Reviewing a nanobody design series against a DUF4926 domain-containing protein

The target is a DUF4926 domain-containing protein from Eubacteriales, and the sequence used here may be only one domain of it. DUF marks a domain of unknown function.

Target sequence: MYYKQVMLYAVRTPCGEDVIEGEFVGVRTKSGNEYYGILYDVGSEELKVVVVTDSDKEVSIKYSDIESLSPESKDF

The site is a face of β-strands with loops around it. Its greasy part includes F24, I38 and V52, with Y40 and V50 close by. Around that lie acidic residues, among them E21, D41, D56 and E58, and the loop residues K4, L8, Y9 and S55. A binder therefore meets both a hydrophobic surface and a good deal of negative charge.

The binder is a nanobody, a single antibody domain that usually binds through three loops, CDR1 to CDR3. Residues are numbered sequentially along each chain.

Starting nanobody: QVQLVESGGGSVQAGGSLRLSCAASGKTFNIAIMGWFRQAPGKEREGVAALITSSGGTYYADSVKGRFTVSLDNAKNTVYLQMNSLKPEDTALYYCAALDIERDYSGRLSRKNYWGQGTQVTVSA

Folding the sequences together gives this model.
């Protein structure tokens, strides 16, 4: 057995908080949509959320469309 | 691999209640969400209720909020759906689902949904 380094993908919020792929997040978009689920597939211009009420689906959200993103079971 | 077995479906008059059960077995260690979906004839399958296994948090579709309650018995790896005030519109094949989330060598997540065979719920006017 051995230890090894891994890299973790995360999104940094405007206030400097890092949220790691696999964490539960709430996302409010500028159009007023709200999504809650697992932060998934963080990319350069967008991220995905696996929505908790419909875990067979994921939504892609561009960073430019995000009004707020909060870790865990936060009230919105 | 995870196996899911639903039970508790049946026929009931409008306004009645049913309780569905879903027993999970196999490699359940990485199951992050357990939930219920339903599919009526000619319609897309839709999410109904879900539970986050780590926190116990519960979430519902708007159409069932206040009428349905999802819960988990950790000792039995069994999730329940208590359905009250049933309406004919709730008639559907109900599926249990479990979302497995794993991190691979690259640090990226992979996900897999496991599905039960479904249990029929029929609500008469």
């Amino acid at each position: 057995m051995y230890y090894k380094q891994v890299m973790l993908y995360a999104v940094r919020t405007p206030c400097g908080e890092d949220v790691i792929e696999g964490e539960f997040v709430g996302v409010r978009t500028k159009s007023g949509n709200e999504y809650y689920g697992i932060l998934y597939d963080v990319g350069s211009e967008e991220l995905k959320v696996v929505v908790v009420t419909d875990s067979d689906k994921e939504v892609s959200i561009k960073y430019s469309d995000i009004e707020s993103l909060s870790p865990e079971s936060k009230d919105f | 691999q995870v196996q899911l077995v639903e039970s508790g479906g049946g026929s009931v008059q409008a306004g009645g209640s049913l309780r569905l059960s879903c027993a999970a077995s196999g490699k359940t260690f990485n199951i992050a969400i357990m939930g219920w979906f339903r599919q009526a004839p000619g319609k897309e399958r839709e999410g109904v209720a879900a539970l986050i296994t780590s926190s116990g948090g519960t979430y519902y579709a708007d159409s069932v909020k206040g009428r349905f309650t999802v819960s988990l018995d950790n000792a039995k790896n069994t999730v329940y759906l208590q359905m009250n005030s049933l309406k004919p519109e709730d008639t559907a094949l109900y599926y249990c689902a479990a979302l497995d989330i794993e991190r691979d060598y690259s640090g990226r997540l992979s996900r897999k949904n496991y599905w039960g065979q479904g249990t029929q719920v029929t609500v008469s006017a």

In the starting model, I33 in CDR1 and I52 in CDR2 sat against the greasy patch, with A50 and Y59 of CDR2 also touching V52. CDR3 did much of the rest. Its I101 lay on I38 and its L109 on E21 and Y40, while R103, R108 and R111 reached the polar and acidic residues. Each trial below changed the running best, the best design up to that point, and was compared with it. Structures and outcomes alike are computed; nothing here has been measured.

Trial 1 was Y105F, in CDR3. Y105F on the target: a probable wash, so the running best stayed as it was. Y105 had rested on the target's K4. F105 gave up that contact and only grazed V6. The mutation removes a hydroxyl and keeps the aromatic ring, and the flat result suggests that the K4 contact contributed little to predicted binding.

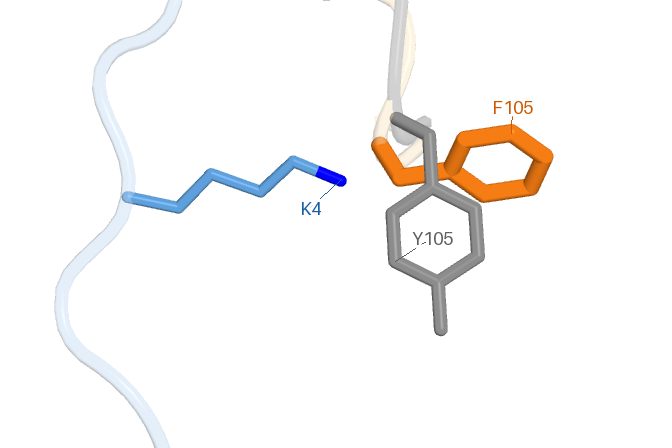
Close-up of Y105F in orange over the old side chain in gray, with target residue K4 in blue. These views use one predicted model apiece and draw its polar contacts as dashes; only those that persist from model to model count as bonds in the text.

Trial 2 joined two CDR3 mutations, I101Y + G107M. Bottom line on the pair: much poorer predicted binding, and the running best was kept. I101 had sat on the target's I38, and G107 had lightly brushed M7, Y9 and E21. The model could not place the variant reliably, so its new contacts cannot be read. Both mutations add bulk, which may have been hard to fit, but the trial does not say which one did the harm.

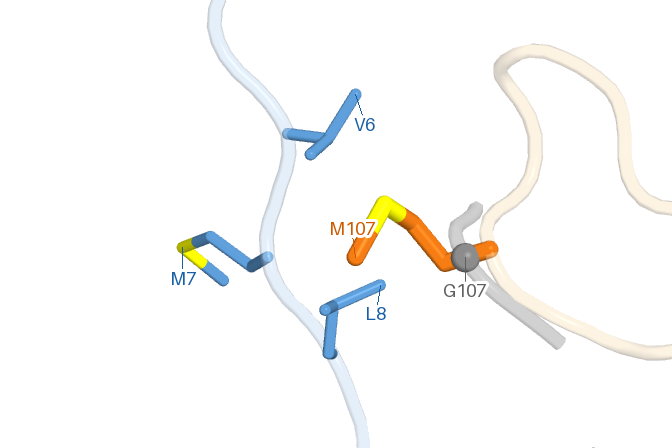
Close-up of G107M, with target residues V6, M7 and L8.

Trial 3 was D100H, also in CDR3. D100H was expected to leave binding as is, and the running best did not change. Neither the aspartate nor the histidine made a steady contact with the target, which fits the flat result. Elsewhere, the binder's R45 lost its salt bridge with the target's D56, while N113 gained a hydrogen bond to the same residue.

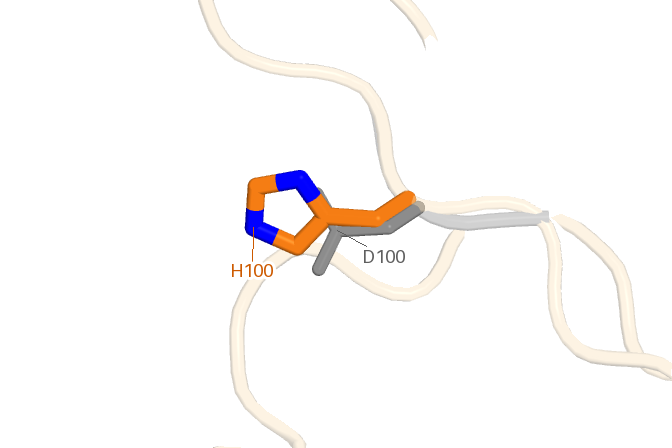
Close-up of D100H, where no target residue is close enough to be drawn.

Trial 4 changed four CDR3 positions at once, I101F + R103Q + S106A + R108Y. The set vs. the running best: far weaker by prediction, so it was dropped. R103 had lain on L8 and hydrogen-bonded to the backbone of E21. R108 had touched Y9, formed salt bridges with E21 and D41, and hydrogen-bonded to the backbone of V42. I101 had covered I38, and S106 had made only slight contact with M7 and Y9. No trustworthy placement came out for the variant. Losing two positive charges beside acidic residues is a plausible cause, though the four mutations cannot be separated.

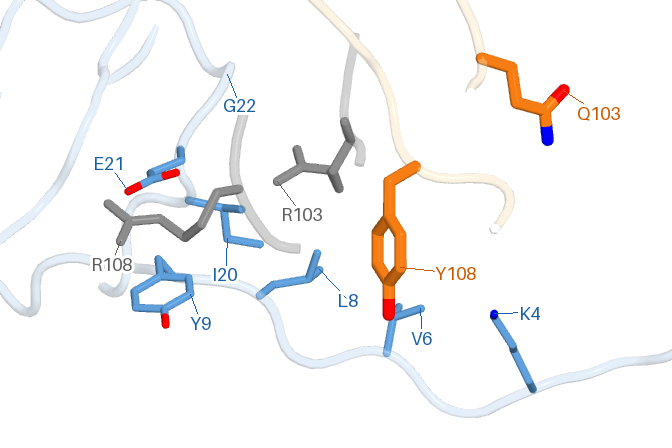
Close-up of R103Q and R108Y, laid onto the earlier design's pose, with target residues K4, V6, L8, Y9, I20, E21 and G22.

Trial 5 was L109Q, in CDR3. Introduced into the binder, L109Q gave an affinity predicted to be compromised, and the running best stood. L109 had packed against E21 and Y40. The model was unsure where the glutamine variant sat, so no replacement contact can be named. As this was a single mutation, the loss belongs to it. Probably a polar amide is a poor substitute for a greasy side chain here.

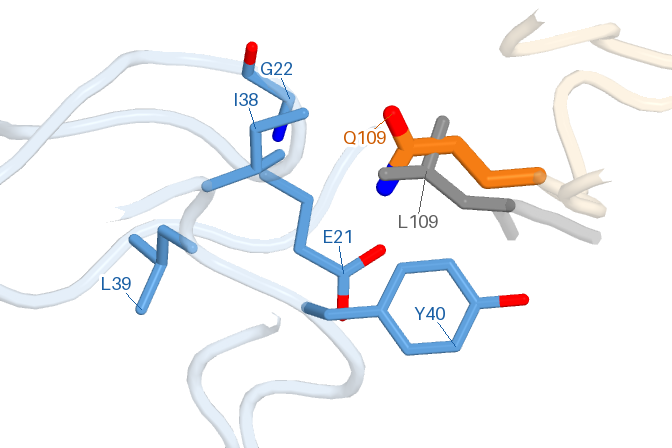
Close-up of L109Q, with target residues E21, G22, I38, L39 and Y40.

Trial 6 spread four mutations over the three loops: I33W in CDR1, Y59L in CDR2, and Y105D + R108W in CDR3. The combination on the target: probable impairment, and it was not carried forward. I33 had covered F24, I38 and V52, Y59 had touched V52, Y105 had rested on K4, and R108 had paired with E21 and D41. Again the model gave no dependable position for the variant. R108W removes a positive charge that faced two acids, which may have contributed, but the trial cannot divide the blame.

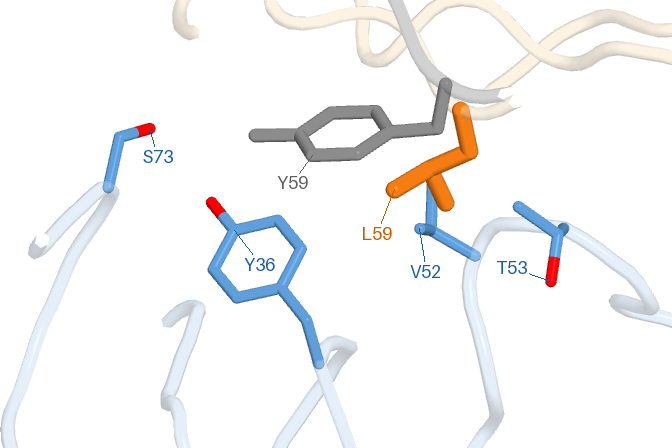
Close-up of Y59L, laid onto the earlier design's pose, with target residues Y36, V52, T53 and S73.

Trial 7 paired two CDR2 mutations, I52F + Y59L. Bottom line on the pair: poorer predicted binding, with the running best unchanged. Locally little seemed wrong. F52 still lay on F24 and V52, and L59 kept V52 and added F76. But the whole pose shifted, and R108 lost its contact with Y9 and its salt bridge with E21. L99 moved from S55 to V50, while Y105 and S106 gained hydrogen bonds, to the backbone of Y2 and to K4. The lost charge pairing may have outweighed these gains.

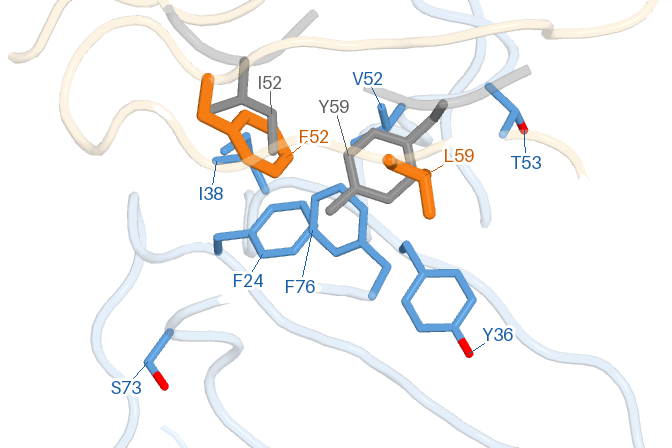
Close-up of I52F and Y59L, with target residues F24, Y36, I38, V52, T53, S73 and F76.

Trial 8 returned to CDR3 with Y105R. Y105R was expected to leave binding as is, so the running best remained. The tyrosine's contact with K4 was lost, and the arginine made only a light touch on M7. Arginine and lysine are both positive, so a close approach to K4 would not be favored. That this cost nothing in the prediction agrees with Y105F: the position seems tolerant.

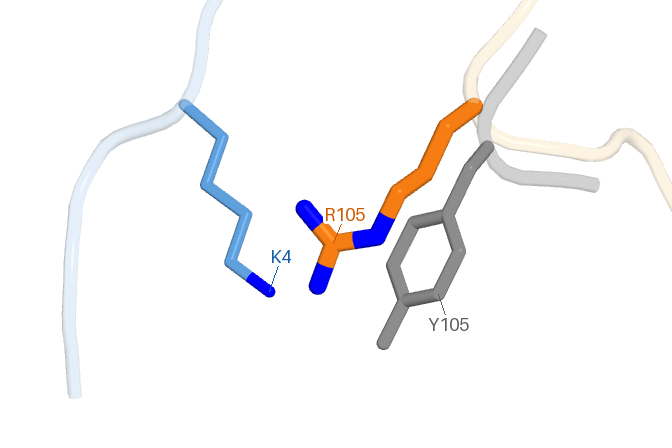
Close-up of Y105R, with target residue K4.

Trial 9 was R103F, in CDR3. R103F vs. the running best: weaker by prediction, and not kept. F103 still covered L8 but could not make the arginine side chain's hydrogen bond to the backbone of E21. L109 gained a backbone hydrogen bond to E21 and a contact with G22, while I101 came off I38 and Y105 came off K4. The arginine probably matters for its polar reach as well as its contact with L8.

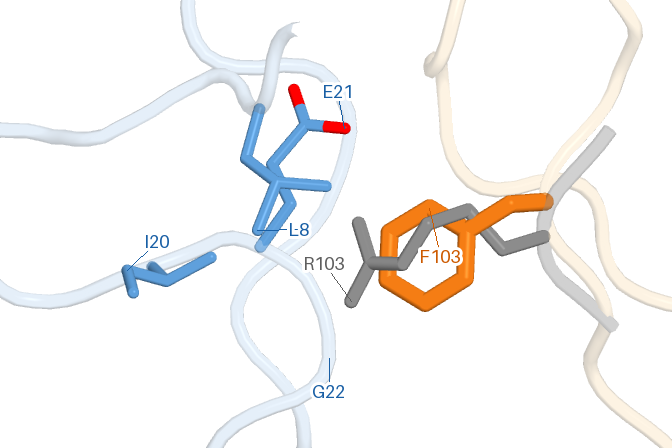
Close-up of R103F, with target residues L8, I20, E21 and G22.

Trial 10 was N113Q, near the end of CDR3. Introduced into the binder, N113Q gave an affinity predicted to be improved, and it became the running best. N113 had hydrogen-bonded to the target's S55, both to its side chain and to its backbone. Q113 kept the side-chain bond, gave up the backbone one, and packed on S55 and D56. I33 also gained S55 and L109 gained G22, while R108 lost its hydrogen bond to the backbone of V42. Glutamine has the same amide on a longer side chain, which may explain the broader contact.

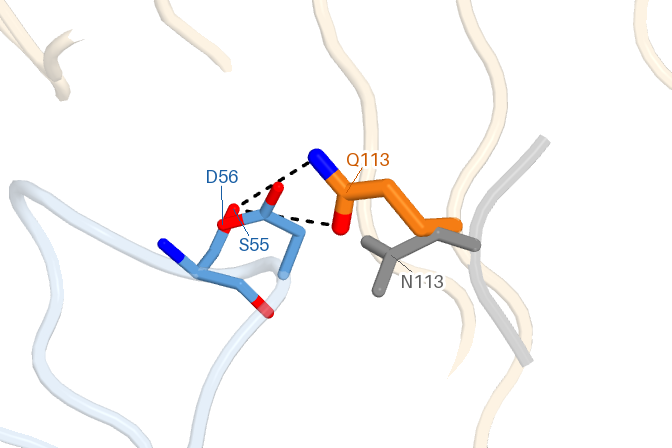
Close-up of N113Q, with target residues S55 and D56.

Trial 11 built on that design with A32P in CDR1 + Q113T in CDR3. The pair on the target: probable impairment, so N113Q stayed as the running best. P32 packed on I38, which A32 had only skimmed. T113 hydrogen-bonded to D56 but lost the glutamine's contacts with S55. Threonine is shorter, so lost reach is a reasonable suspect, though the proline could also have done harm.

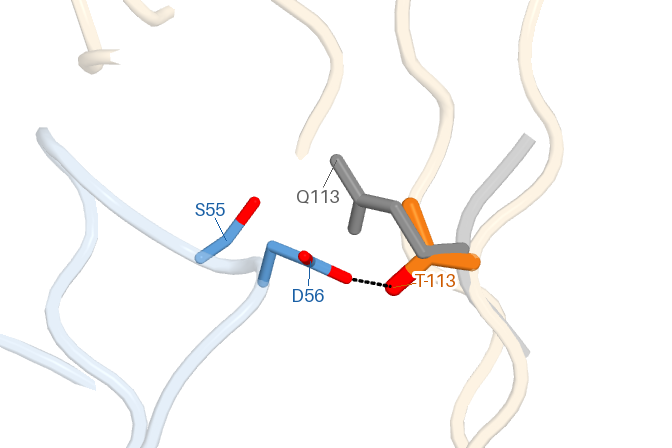
Close-up of Q113T, with target residues S55 and D56.

Trial 12 combined I101M + G107K in CDR3. Bottom line on the pair: poorer predicted binding, and the running best held. M101 looked good on paper, covering both I38 and Y40 where I101 had mainly covered Y40. K107 made no steady contact, where the glycine had brushed V6 and L8. R108 regained its hydrogen bond to the backbone of V42, and L109 lost G22. These contacts do not clearly explain the drop.

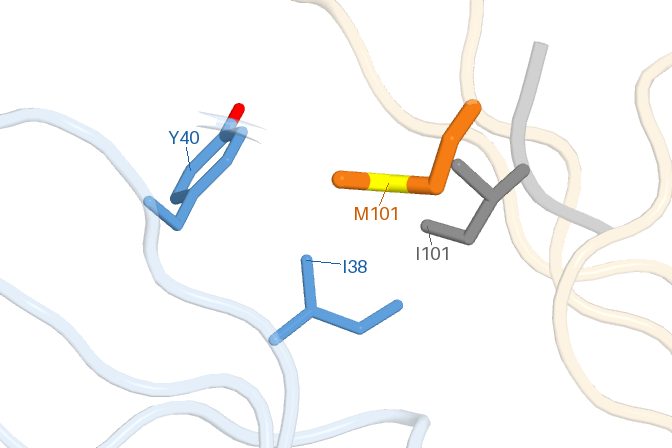
Close-up of I101M, with target residues I38 and Y40.

Trial 13 changed two CDR3 arginines, R103L + R111K. The pair was expected to weaken binding and was set aside. L103 lay on V6 and L8 but lost the hydrogen bond to the backbone of E21. K111 kept the salt bridge with E58 and touched Y40 and V50, but its backbone hydrogen bond to Y40 was gone. Y105 swapped its packing on K4 for a backbone hydrogen bond there, and L109 left G22. As with R103F, a greasy residue at 103 kept L8 and lost the polar contact, a likely part of the cost.

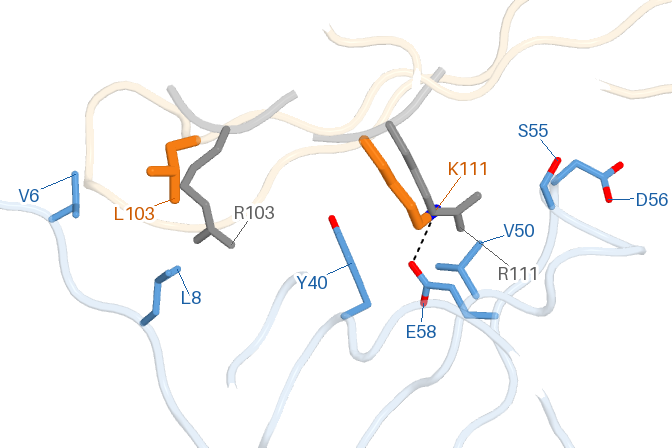
Close-up of R103L and R111K, with target residues V6, L8, Y40, V50, S55, D56 and E58.

Trial 14 tested R111I alone. R111I vs. the running best: weaker by prediction, so the arginine stayed. R111 had packed on Y40 and E58, formed a salt bridge with E58, and made a backbone hydrogen bond to Y40. I111 kept only the packing on Y40. I33 and L99 also came away from S55, and Q113 from D56, although R108 and L109 gained hydrogen bonds to the backbone of V42 and to E21. An uncharged side chain cannot pair with E58, which probably accounts for much of the loss.

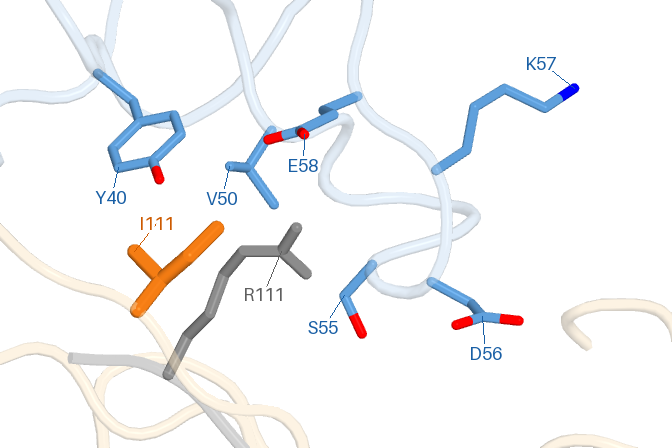
Close-up of R111I, with target residues Y40, V50, S55, D56, K57 and E58.

Trial 15 joined I33V in CDR1 + I101Y in CDR3. Introduced into the binder, the pair gave an affinity predicted to be badly compromised, and the running best was unchanged. I33 had covered I38, V52 and S55; the smaller V33 touched only F24. Y101 lay on I38 instead of Y40. A50 also came off V52, while the binder's own S55 gained K74 and F76 and its Y59 gained T53. Lost greasy coverage at 33 is a likely factor, but the tyrosine may share the blame.

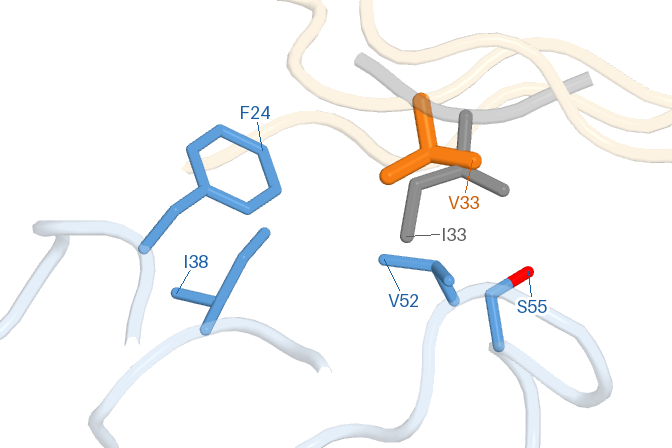
Close-up of I33V, with target residues F24, I38, V52 and S55.

Trial 16 placed I52S + G57R in CDR2. The pair on the target: probable improvement, and both mutations were carried forward. I52 had lain on F24 and V52. S52 kept F24, lost V52, and hydrogen-bonded to E72. G57 had made no steady contact, whereas R57 packed on F76. R111 also gained V50. The new polar bond and the arginine's longer reach may together have repaid the lost greasy contact, but their shares cannot be separated.

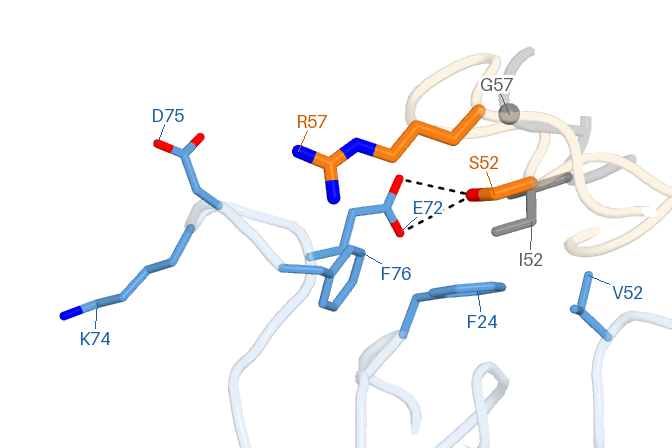
Close-up of I52S and G57R, with target residues F24, V52, E72, K74, D75 and F76.

Trial 17 made four mutations: Y59A in CDR2, and I101L + D104L + R108K in CDR3. Bottom line on the set: improved predicted binding, and all four were carried forward. A59 kept V52 but gave up the tyrosine's contacts with F24 and Y36, and R57 now reached Y36. L101 covered I38 and Y40 just as I101 had. Position 104 made no steady contact before or after. R108 had lost its steady contacts in the running best, whereas K108 packed on Y9 and formed salt bridges with E21 and D41. L109 gained a backbone hydrogen bond to Y40; L99 left S55, and Y105 lost M1 and its bond to the backbone of Y2. The restored charge pairing is a plausible reason, but the credit belongs to the set.

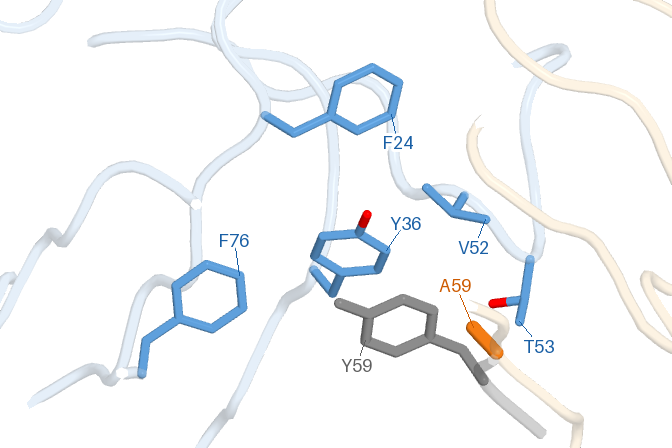
Close-up of Y59A, with target residues F24, Y36, V52, T53 and F76.

That design, the starting nanobody plus N113Q, I52S, G57R, Y59A, I101L, D104L and R108K, was the best of the series. It was predicted to bind far better than the start, and the model placed its interface with confidence.

Best design: QVQLVESGGGSVQAGGSLRLSCAASGKTFNIAIMGWFRQAPGKEREGVAALSTSSGRTAYADSVKGRFTVSLDNAKNTVYLQMNSLKPEDTALYYCAALDLERLYSGKLSRKQYWGQGTQVTVSA

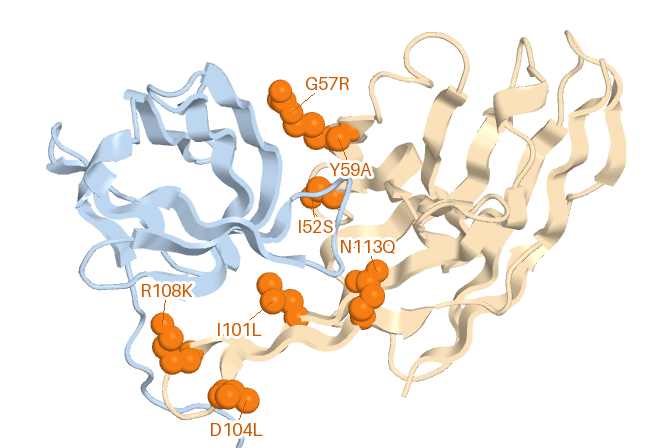
The whole final complex, with the target in pale blue, the binder in pale orange, and the side chains that differ from the start as orange spheres.

For whoever works on this target next, the predictions favor a greasy center held by a ring of charged and polar contacts. I33 covers F24, I38 and V52, and both replacements tried there, tryptophan and valine, came in losing combinations. Position 101 should stay aliphatic and cover I38 and Y40. Leucine was in the best design, while tyrosine, phenylalanine and methionine appeared only in losing sets. Leucine at 109 is better supported, since glutamine alone was enough to weaken predicted binding.

The acidic rim calls for positive charge. Arginine at 111 pairs with E58, and isoleucine alone did worse; lysine kept that pair but lost in company with R103L. Position 108 suits lysine facing E21 and D41, while its aromatic replacements appeared only in losing sets. At 103, arginine covers L8 and hydrogen-bonds to the backbone of E21. Phenylalanine alone was worse, so packing on L8 is not enough.

At 113, glutamine is favored for its hold on S55 and D56. In CDR2, serine at 52, arginine at 57 and alanine at 59 belong to winning sets, but none was tested alone. Positions 100 and 105 tolerated single changes, so they are poor places to look for gains. The main things to avoid are a polar residue at 109, greasy replacements for the arginines at 103 and 111, and extra bulk at 101 or 107, where the evidence is only from combinations.